# A nanobody against an iron-sulfur cluster assembly accessory protein

Target, an iron-sulfur cluster assembly accessory protein from a Gammaproteobacteria bacterium: MLTITADAAAFIRQSAEQGNAQGLSLRVAAQRKESGEIEYAIGFDEATDDDIEFKTADVKVIVSPVYADLLQNCVMDYAEITPGERRIIFMNPNDPAYVPPTNVSGDVPQK

Starting binder, a nanobody (VHH): EVQLVESGGGLVQAGGSLRLSCVASGINFSGNSLAWYRQPPGNERDWVATIGDTLKYYADSVKGRFTVSRDNAKNTLYLQMNSLEPEDTATYYCWDFLNAIWGQGTLVTVSS

Modelled complex:
């Protein structure tokens, strides 16, 4: 099951408000590439009869049963990727390209 | 200073075609999930199409008529709109999900 952190949920709600899309659900689509890596396609959309609908961190989410397995135990977060720049990231154990945010290298304070 | 700028909108007769472009500055589109939305006059914003690296996804109302594509070297997102109908009349917005950036929109008017 895909989950969304509180920081990511706040960012998503703000983005929906800015785009006048508050009445829509967050569609999270995924596909495994030939490399084995997972690509995502995300947007605000209306649910169809075939969609799996759920709520996480007060965000309505829709996914298709066709790719739902690719999102198992995936966590969507909103994190700083470079100094002063934050973006949505996917911490997905099903994706071999997954690189978790880390504070162990000399780039980030240990505490 | 990240910006998305749409262009290519205009007035077209039903059955006609338009190609929209969305050019990004300040970011690299490669690896981003990008989408097109539209807001018809007096209505809520509707999803139109989404593109990842290779995955393309369309609203049922536009499937078969619209084609989303991207050119990462030009940092540009495209929407080819064919067989336009009056119901396609809307302001079209591009959206970069990972950076949470909306474009300012380009108006498409389809006359009967």
């Amino acid at each position: 099951m895909l989950t969304i952190t509180a920081d990511a949920a706040a960012f998503i709600r703000q983005s929906a408000e800015q785009g006048n899309a508050q009445g829509l659900s967050l569609r999270v689509a995924a596909q495994r590439k030939e490399s084995g890596e997972i690509e995502y396609a995300i947007g605000f959309d209306e649910a169809t009869d075939d969609d799996i609908e759920f709520k996480t961190a007060d965000v309505k989410v829709i996914v298709s049963p066709v790719y739902a397995d690719l999102l198992q135990n995936c966590v969507m977060d909103y994190a700083e990727i470079t100094p002063g720049e934050r973006r949505i990231i996917f911490m997905n154990p099903n994706d071999p390209a997954y690189v978790p945010p880390t504070n162990v290298s000399g780039d980030v304070p240990q505490k | 200073e990240v910006q998305l700028v749409e262009s290519g909108g205009g007035l077209v007769q039903a059955g006609g075609s338009l190609r929209l472009s969305c050019v990004a500055s300040g970011i690299n589109f490669s690896g981003n999930s990008l989408a097109w939305y539209r807001q018809p006059p007096g209505n809520e914003r509707d999803w139109v199409a989404t593109i990842g690296d290779t995955l393309k996804y369309y609203a049922d109302s536009v499937k078969g008529r619209f084609t989303v594509s991207r050119d990462n070297a030009k940092n540009t997102l495209y929407l080819q709109m064919n067989s336009l109908e009056p119901e396609d009349t809307a302001t079209y917005y591009c959206w970069d999900f990972l950076n949470a950036i909306w474009g300012q929109g380009t108006l498409v008017t389809v006359s009967s």

The site combined a target strand running from Glu39 to Asp45, a helix carrying Phe11, Ile12 and Ser15, and another strand around Ile88. The binder's CDR1, CDR2 and several framework residues met the first strand, while CDR3 reached the helix and Ile88. Numbering is sequential along each chain and follows no antibody scheme.

All structures were predicted, and effects on binding were computed from them rather than measured. Each design was made from the current lead, initially the starting nanobody, and compared with it. Changed residues always belong to the binder, and the residues they contact to the target.

## The binding loops across the site

The first design combined Asp53His + Phe97Leu + Ala100Arg. Asp53 had formed a salt bridge with the target's Lys33, Phe97 had rested against Ile12, Ile42 and Ile88, and Ala100 against Phe11. Adding these changes was predicted to weaken binding. No reliable pose emerged, and the lost charge pair, the smaller hydrophobic side chain and the added arginine were all possible causes.

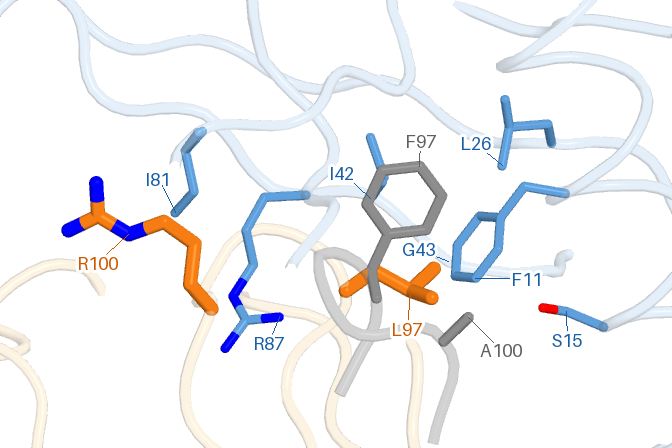
Phe97Leu and Ala100Arg near the target's Phe11, Ile42 and Arg87, with old side chains gray, new ones orange and target residues blue. The close-ups each come from a single predicted structure, whose polar contacts are dashed; only those that persist from model to model count as bonds in the text.

Next came Gly52Asn + Leu55Arg + Ala100Glu. Gly52 had grazed Glu39, Tyr40 and Ala41, Leu55 had packed against Ala29, Gln31, Glu39 and Ala41, and Ala100 against Phe11. Afterwards the binder was predicted to bind far more loosely, and its placement was uncertain. Charges on two largely nonpolar contacts may have been costly, though no single change could be blamed.

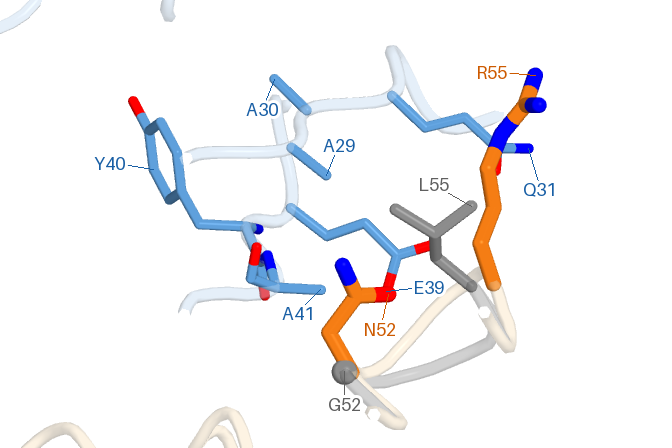
Leu55Arg and Gly52Asn, overlaid on the earlier pose, near the target's Ala29, Glu39 and Ala41.

Asp53Ser replaced only the aspartate that paired with Lys33 and whose backbone hydrogen-bonded to Glu39. One would expect this variant to bind more weakly than the current lead. Its pose was unreliable, but neutral serine cannot form a salt bridge, which suggested that the charge mattered.

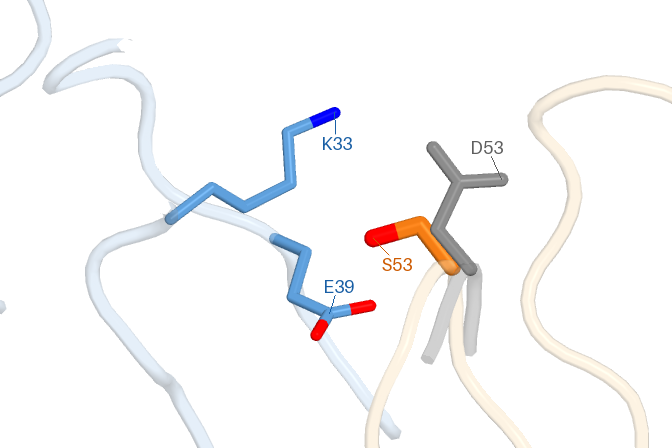
Asp53Ser, overlaid on the earlier pose, with the target's Lys33 and Glu39.

Thr54Tyr altered a residue that hydrogen-bonded to Glu39 through both backbone and side chain. According to the prediction, it made the binder worse at holding the target. The complex could not be modelled with confidence. Tyrosine keeps a hydroxyl, but probably carried it too far out to replace threonine's.

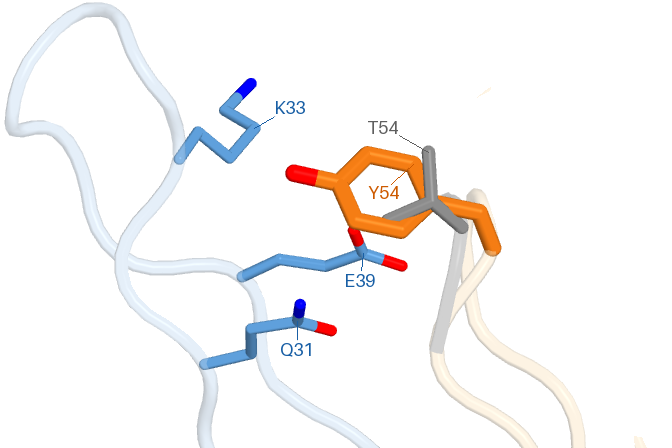
Thr54Tyr with the target's Gln31, Lys33 and Glu39.

In Ser33Val + Tyr57His + Leu98Arg, the original serine had hydrogen-bonded to the backbone of Ile42, the tyrosine had lain on Arg27 and Ala29, and the leucine had touched Ile88 and paired with its backbone. The modelled interaction lost a great deal of strength, with no dependable pose. Valine lacks serine's hydroxyl, and arginine may have been repelled by the target's Arg87, but these effects were not separated.

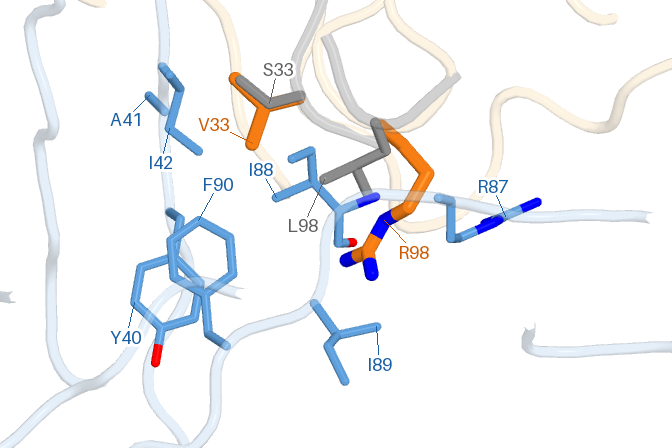
Leu98Arg and Ser33Val, overlaid on the earlier pose, near the target's Ile42, Arg87 and Ile88.

## The isoleucine pocket and the CDR2 contacts

Phe97His changed the ring that sat among the target's Ile12, Ile42 and Ile88. The substitution was expected to make binding weaker. The resulting geometry was uncertain, but burying polar ring nitrogens among isoleucines would plausibly cost energy.

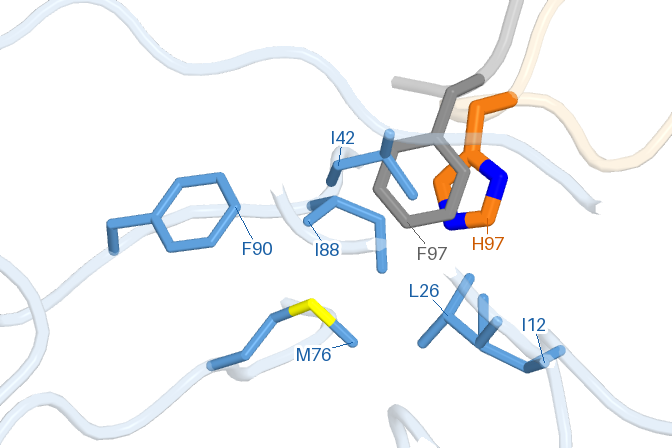
Phe97His among the target's Ile12, Leu26, Ile42 and Ile88.

Thr54Ile returned to the threonine bonded to Glu39. After this change the binder was predicted to bind more loosely, without a trustworthy pose. Isoleucine keeps the branched shape but lacks the hydroxyl. Together with the tyrosine result, this suggested a need for a short hydrogen-bonding side chain.

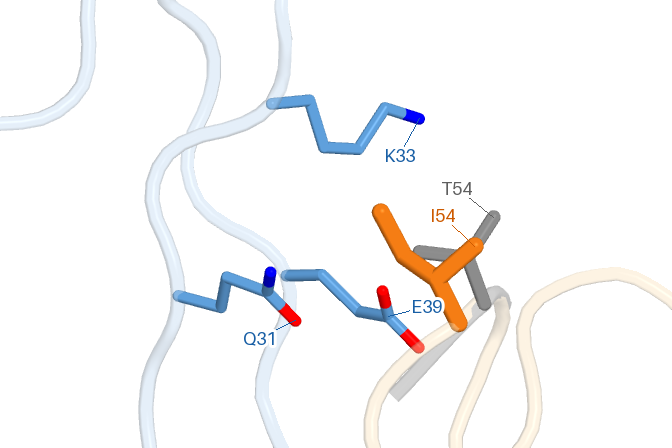
Thr54Ile with the target's Gln31, Lys33 and Glu39.

Leu55Arg was then made alone, replacing the leucine against Ala29, Gln31, Glu39 and Ala41. One would expect weaker binding than the current lead's, though the variant could not be placed securely. The nearby acid apparently did not compensate for putting a charge over two alanines. The larger predicted loss with Gly52Asn + Ala100Glu included suggested that at least one of those had added harm.

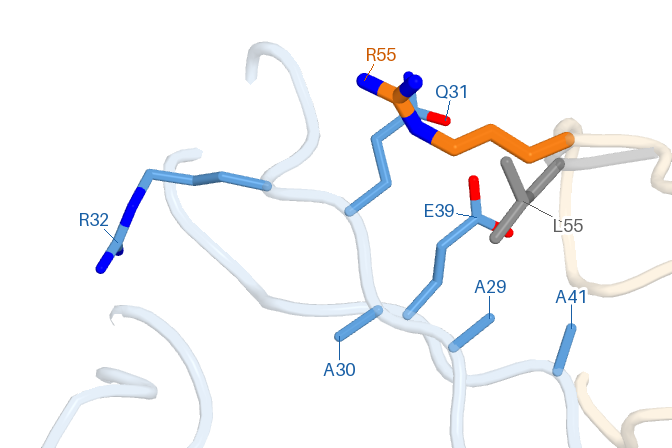
Leu55Arg, overlaid on the earlier pose, near the target's Ala29, Gln31, Glu39 and Ala41.

Ser33Tyr + Leu55Tyr + Tyr57Lys changed the serine bonded to the Ile42 backbone, the leucine over Ala29 and Ala41, and the tyrosine against Arg27. By the prediction, the binder became far worse at holding the target, and its pose was doubtful. The new rings may have crowded the strands, or lysine may have been repelled by Arg27.

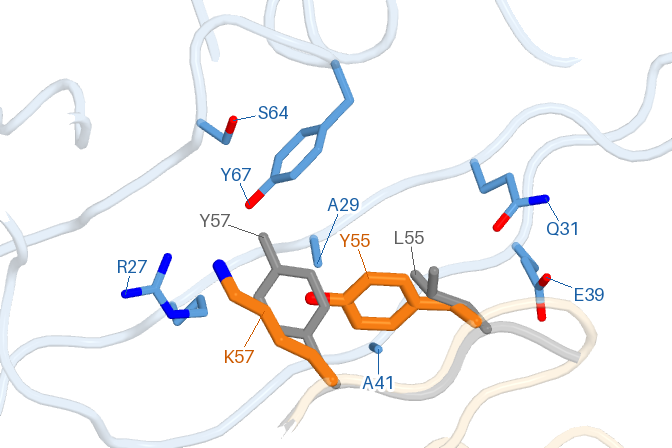
Leu55Tyr and Tyr57Lys, overlaid on the earlier pose, near the target's Arg27, Ala29 and Ala41.

Phe97Ile put an aliphatic side chain where the ring had met Ile12, Ile42 and Ile88. The predicted interaction lost strength against the current lead. No firm pose was available, but greasiness alone seemed insufficient, perhaps because isoleucine lacks phenylalanine's reach and flat surface.

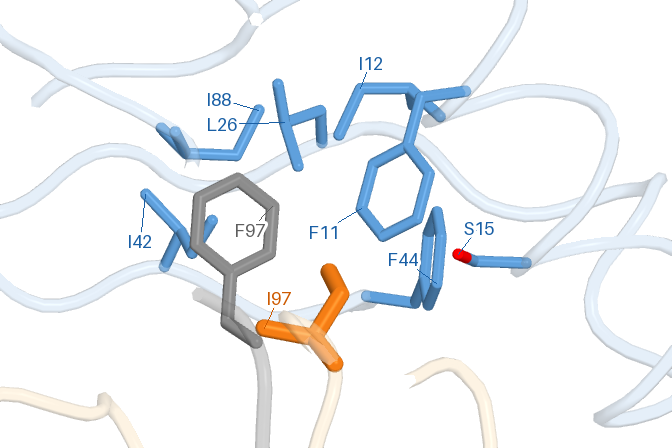
Phe97Ile among the target's Ile12, Leu26, Ile42 and Ile88.

Phe97Pro replaced the same ring in the isoleucine pocket. Adding it was predicted to weaken binding, again with an unsettled pose. Proline is short and constrains the backbone. Like the other replacements here, it probably could not supply the pocket with a large nonpolar group.

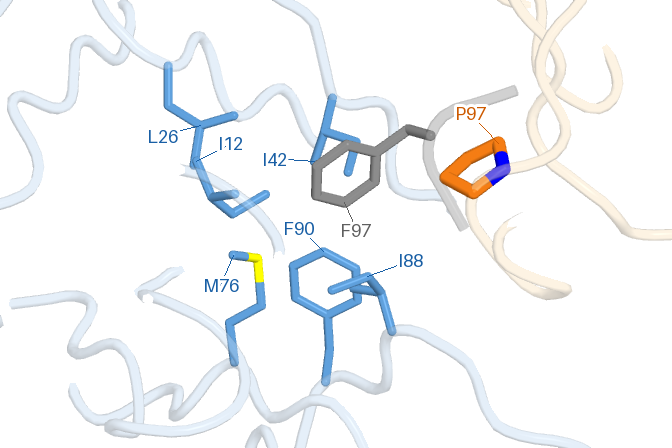
Phe97Pro among the target's Ile12, Ile42, Met76 and Ile88.

Tyr57Met changed the CDR2 residue lying on Arg27 and Ala29. After it, the binder was expected to bind more tightly. Methionine kept those partners and reached Ala41, while the binder's Ser33 gained packing on Ala41 and Ile42, and its Thr50 hydrogen-bonded to the Ile42 backbone. A flexible, uncharged chain may have let the binder settle closer. This design became the current lead.

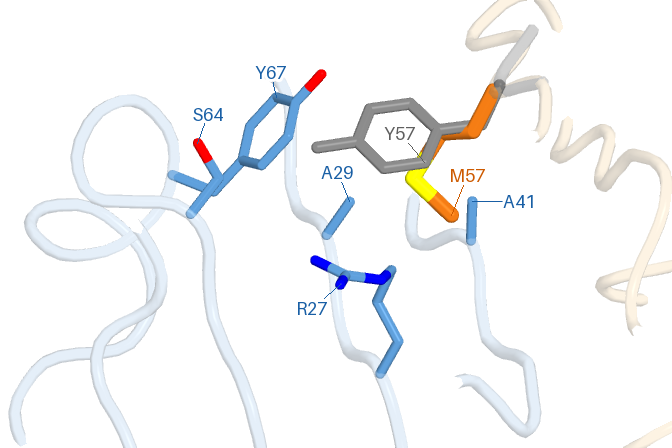
Tyr57Met near the target's Arg27, Ala29 and Ala41.

## CDR3 between the helix and the Ile88 strand

Leu98Tyr + Asn99Tyr + Ala100Leu changed consecutive CDR3 residues. Leu98 had packed on Arg87 and Ile88, Asn99 had only brushed Phe11 and Arg87, and Ala100 had touched Phe11. One would expect this variant to bind much more tightly, and it became the current lead.

Tyr98 extended to Phe90, and Tyr99 lay on Arg87 and hydrogen-bonded to Glu85. Leu100 packed among Phe11, Ile12, Ser15, Tyr78 and Ile88. The binder's Trp102 gained contacts with Ser15 and Phe44, although its Ser33 lost the recent packing and its Asn32 lost a bond to Arg87. Fuller coverage of the site probably explained the gain, but the changes shared the credit.

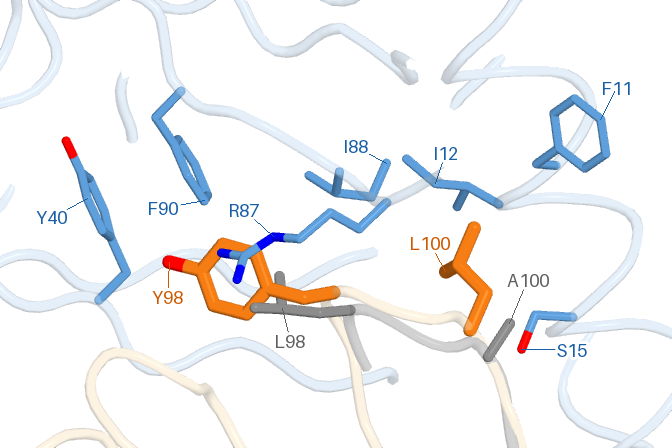
Ala100Leu and Leu98Tyr near the target's Phe11, Ile12, Ile88 and Phe90.

Tyr98Asn removed the ring resting on Arg87, Ile88 and Phe90. According to the prediction, the binder was about as good at holding the target, and the lead kept its tyrosine. Asparagine lost the packing but retained the backbone hydrogen bond to Ile88. The ring thus seemed dispensable, pointing to positions 99 and 100 for the preceding gain.

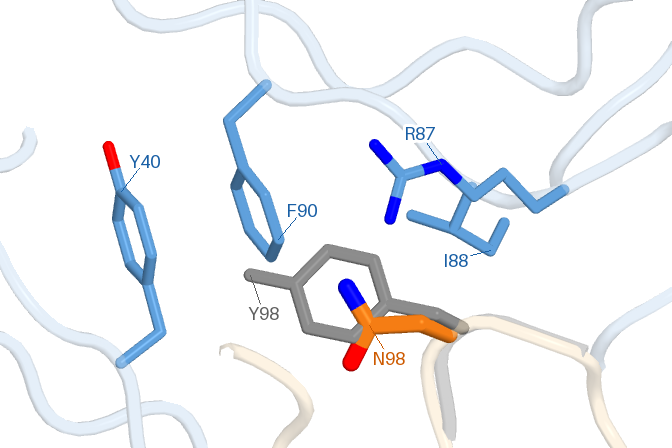
Tyr98Asn near the target's Arg87, Ile88 and Phe90.

Gly31Lys + Gly52Asp + Tyr98His altered that tyrosine along with glycines that skimmed Arg87 and the Glu39 strand, respectively. The modelled interaction lost strength. Lys31 still made little contact, and His98 kept the Ile88 backbone bond while adding a hydrogen bond to Arg87. Asp52 bonded to the Tyr40 backbone but sat close to the negative Glu39. That repulsion was a plausible cause, though it was not isolated.

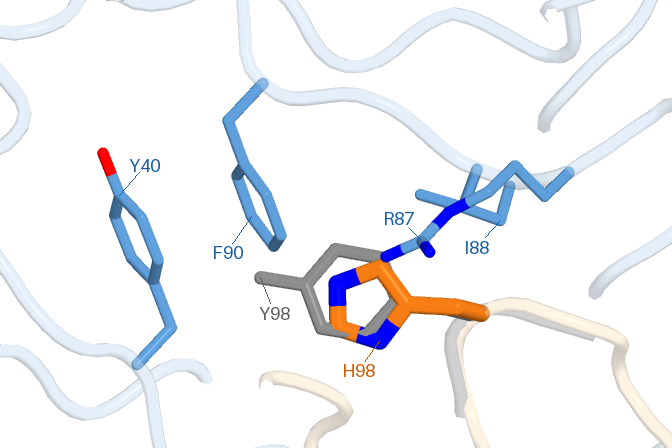
Tyr98His near the target's Tyr40, Arg87 and Phe90.

## CDR3 beside Ser15 and Arg87

Trp95His changed a residue that, in the current lead, hydrogen-bonded to the target's Ser15 and packed on Phe44. Adding it was predicted to make binding far tighter, and it was carried forward. Histidine kept the Ser15 bond and gave up Phe44. Elsewhere, the binder's Asp53 gained packing on Lys33 and its Leu55 on Tyr67, while its Tyr98 lost packing on Ile88. A smaller hydrogen-bonding ring may have eased the fit, but the contacts did not fully explain so large a gain.

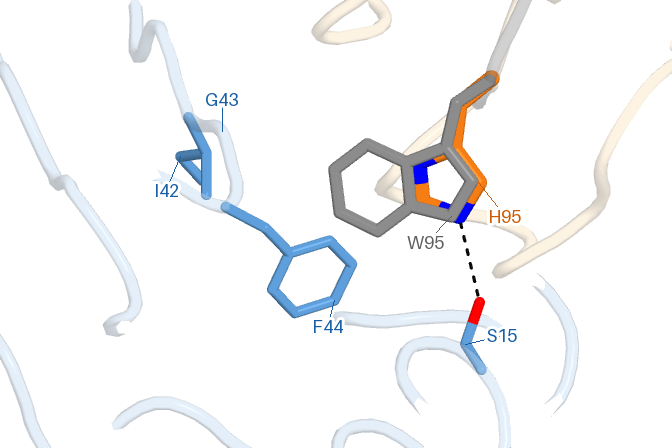
Trp95His near the target's Ser15, Ile42 and Phe44.

Tyr98Asn was made again in this background, where the tyrosine lay on Arg87 and Phe90. The binder was predicted to bind much as before, and the lead was unchanged. Asparagine lost Phe90, kept Arg87 and the backbone pairing with Ile88, and added a side-chain bond to that backbone. The main chain again seemed to matter more than the ring.

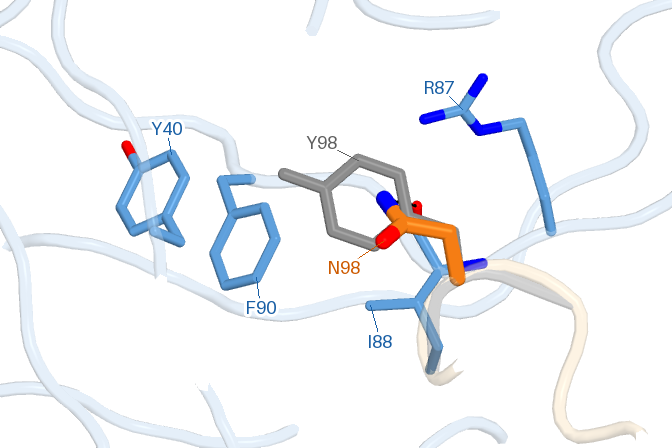
Tyr98Asn near the target's Arg87, Ile88 and Phe90.

His95Leu replaced the histidine bonded to Ser15. One would expect this variant to bind far more weakly than the current lead. Leucine packed on Phe44 but could not bond to Ser15. The binder's Phe97 shifted toward Phe44, losing Met76 and Ile88, and its Thr50 lost the bond to Ile42. Being smaller than tryptophan was apparently not enough: a polar group here may have helped position the loop.

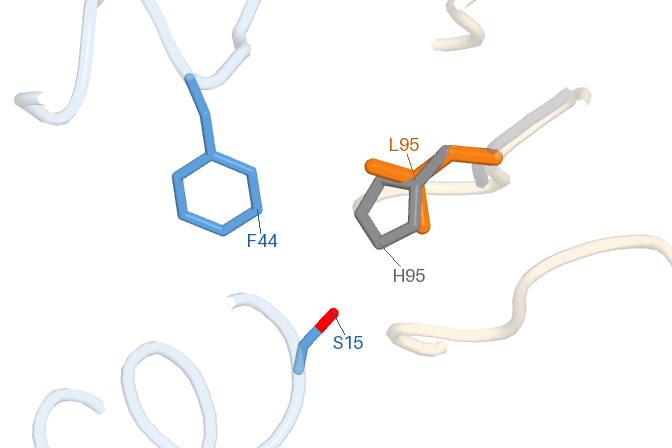
His95Leu with the target's Ser15 and Phe44.

## What the target wants from a binder

The best design carried Tyr57Met + Trp95His + Leu98Tyr + Asn99Tyr + Ala100Leu. It had a confidently modelled interface and was predicted to bind far better than the starting nanobody.

Its sequence: EVQLVESGGGLVQAGGSLRLSCVASGINFSGNSLAWYRQPPGNERDWVATIGDTLKMYADSVKGRFTVSRDNAKNTLYLQMNSLEPEDTATYYCHDFYYLIWGQGTLVTVSS

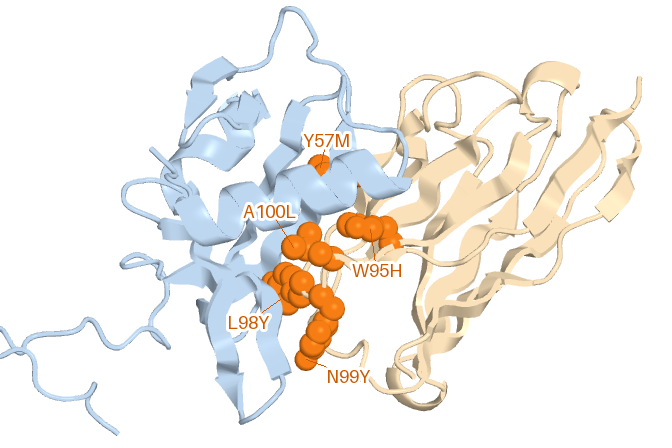
The final complex, with the target pale blue, the binder pale orange and side chains that differ from the start as orange spheres.

In CDR3, the predictions favored phenylalanine at 97 for the target's pocket of Ile12, Leu26, Ile42, Met76 and Ile88, and a compact hydrogen-bonding ring at 95 facing Ser15. They favored Tyr99 beside Glu85 and Arg87 and Leu100 against the helix, although those were introduced together. Position 98 accepted tyrosine or asparagine, both preserving the backbone bond to Ile88.

In CDR2, they favored an acid at 53 for the target's Lys33, a short hydroxyl side chain at 54 for Glu39, and flexible nonpolar residues at 55 and 57 over Ala29 and Ala41. The binder's Ser33, Tyr37 and Thr50 added hydrogen bonds to the target's backbone at Ile42 and Phe44, though none was changed alone.

The predictions argued against shrinking Phe97 or making it polar, removing the polar groups at 53, 54 or 95, and placing arginine at 55. On weaker evidence from combined changes, they also discouraged a charge at 100 and an acid at 52, next to the target's Glu39.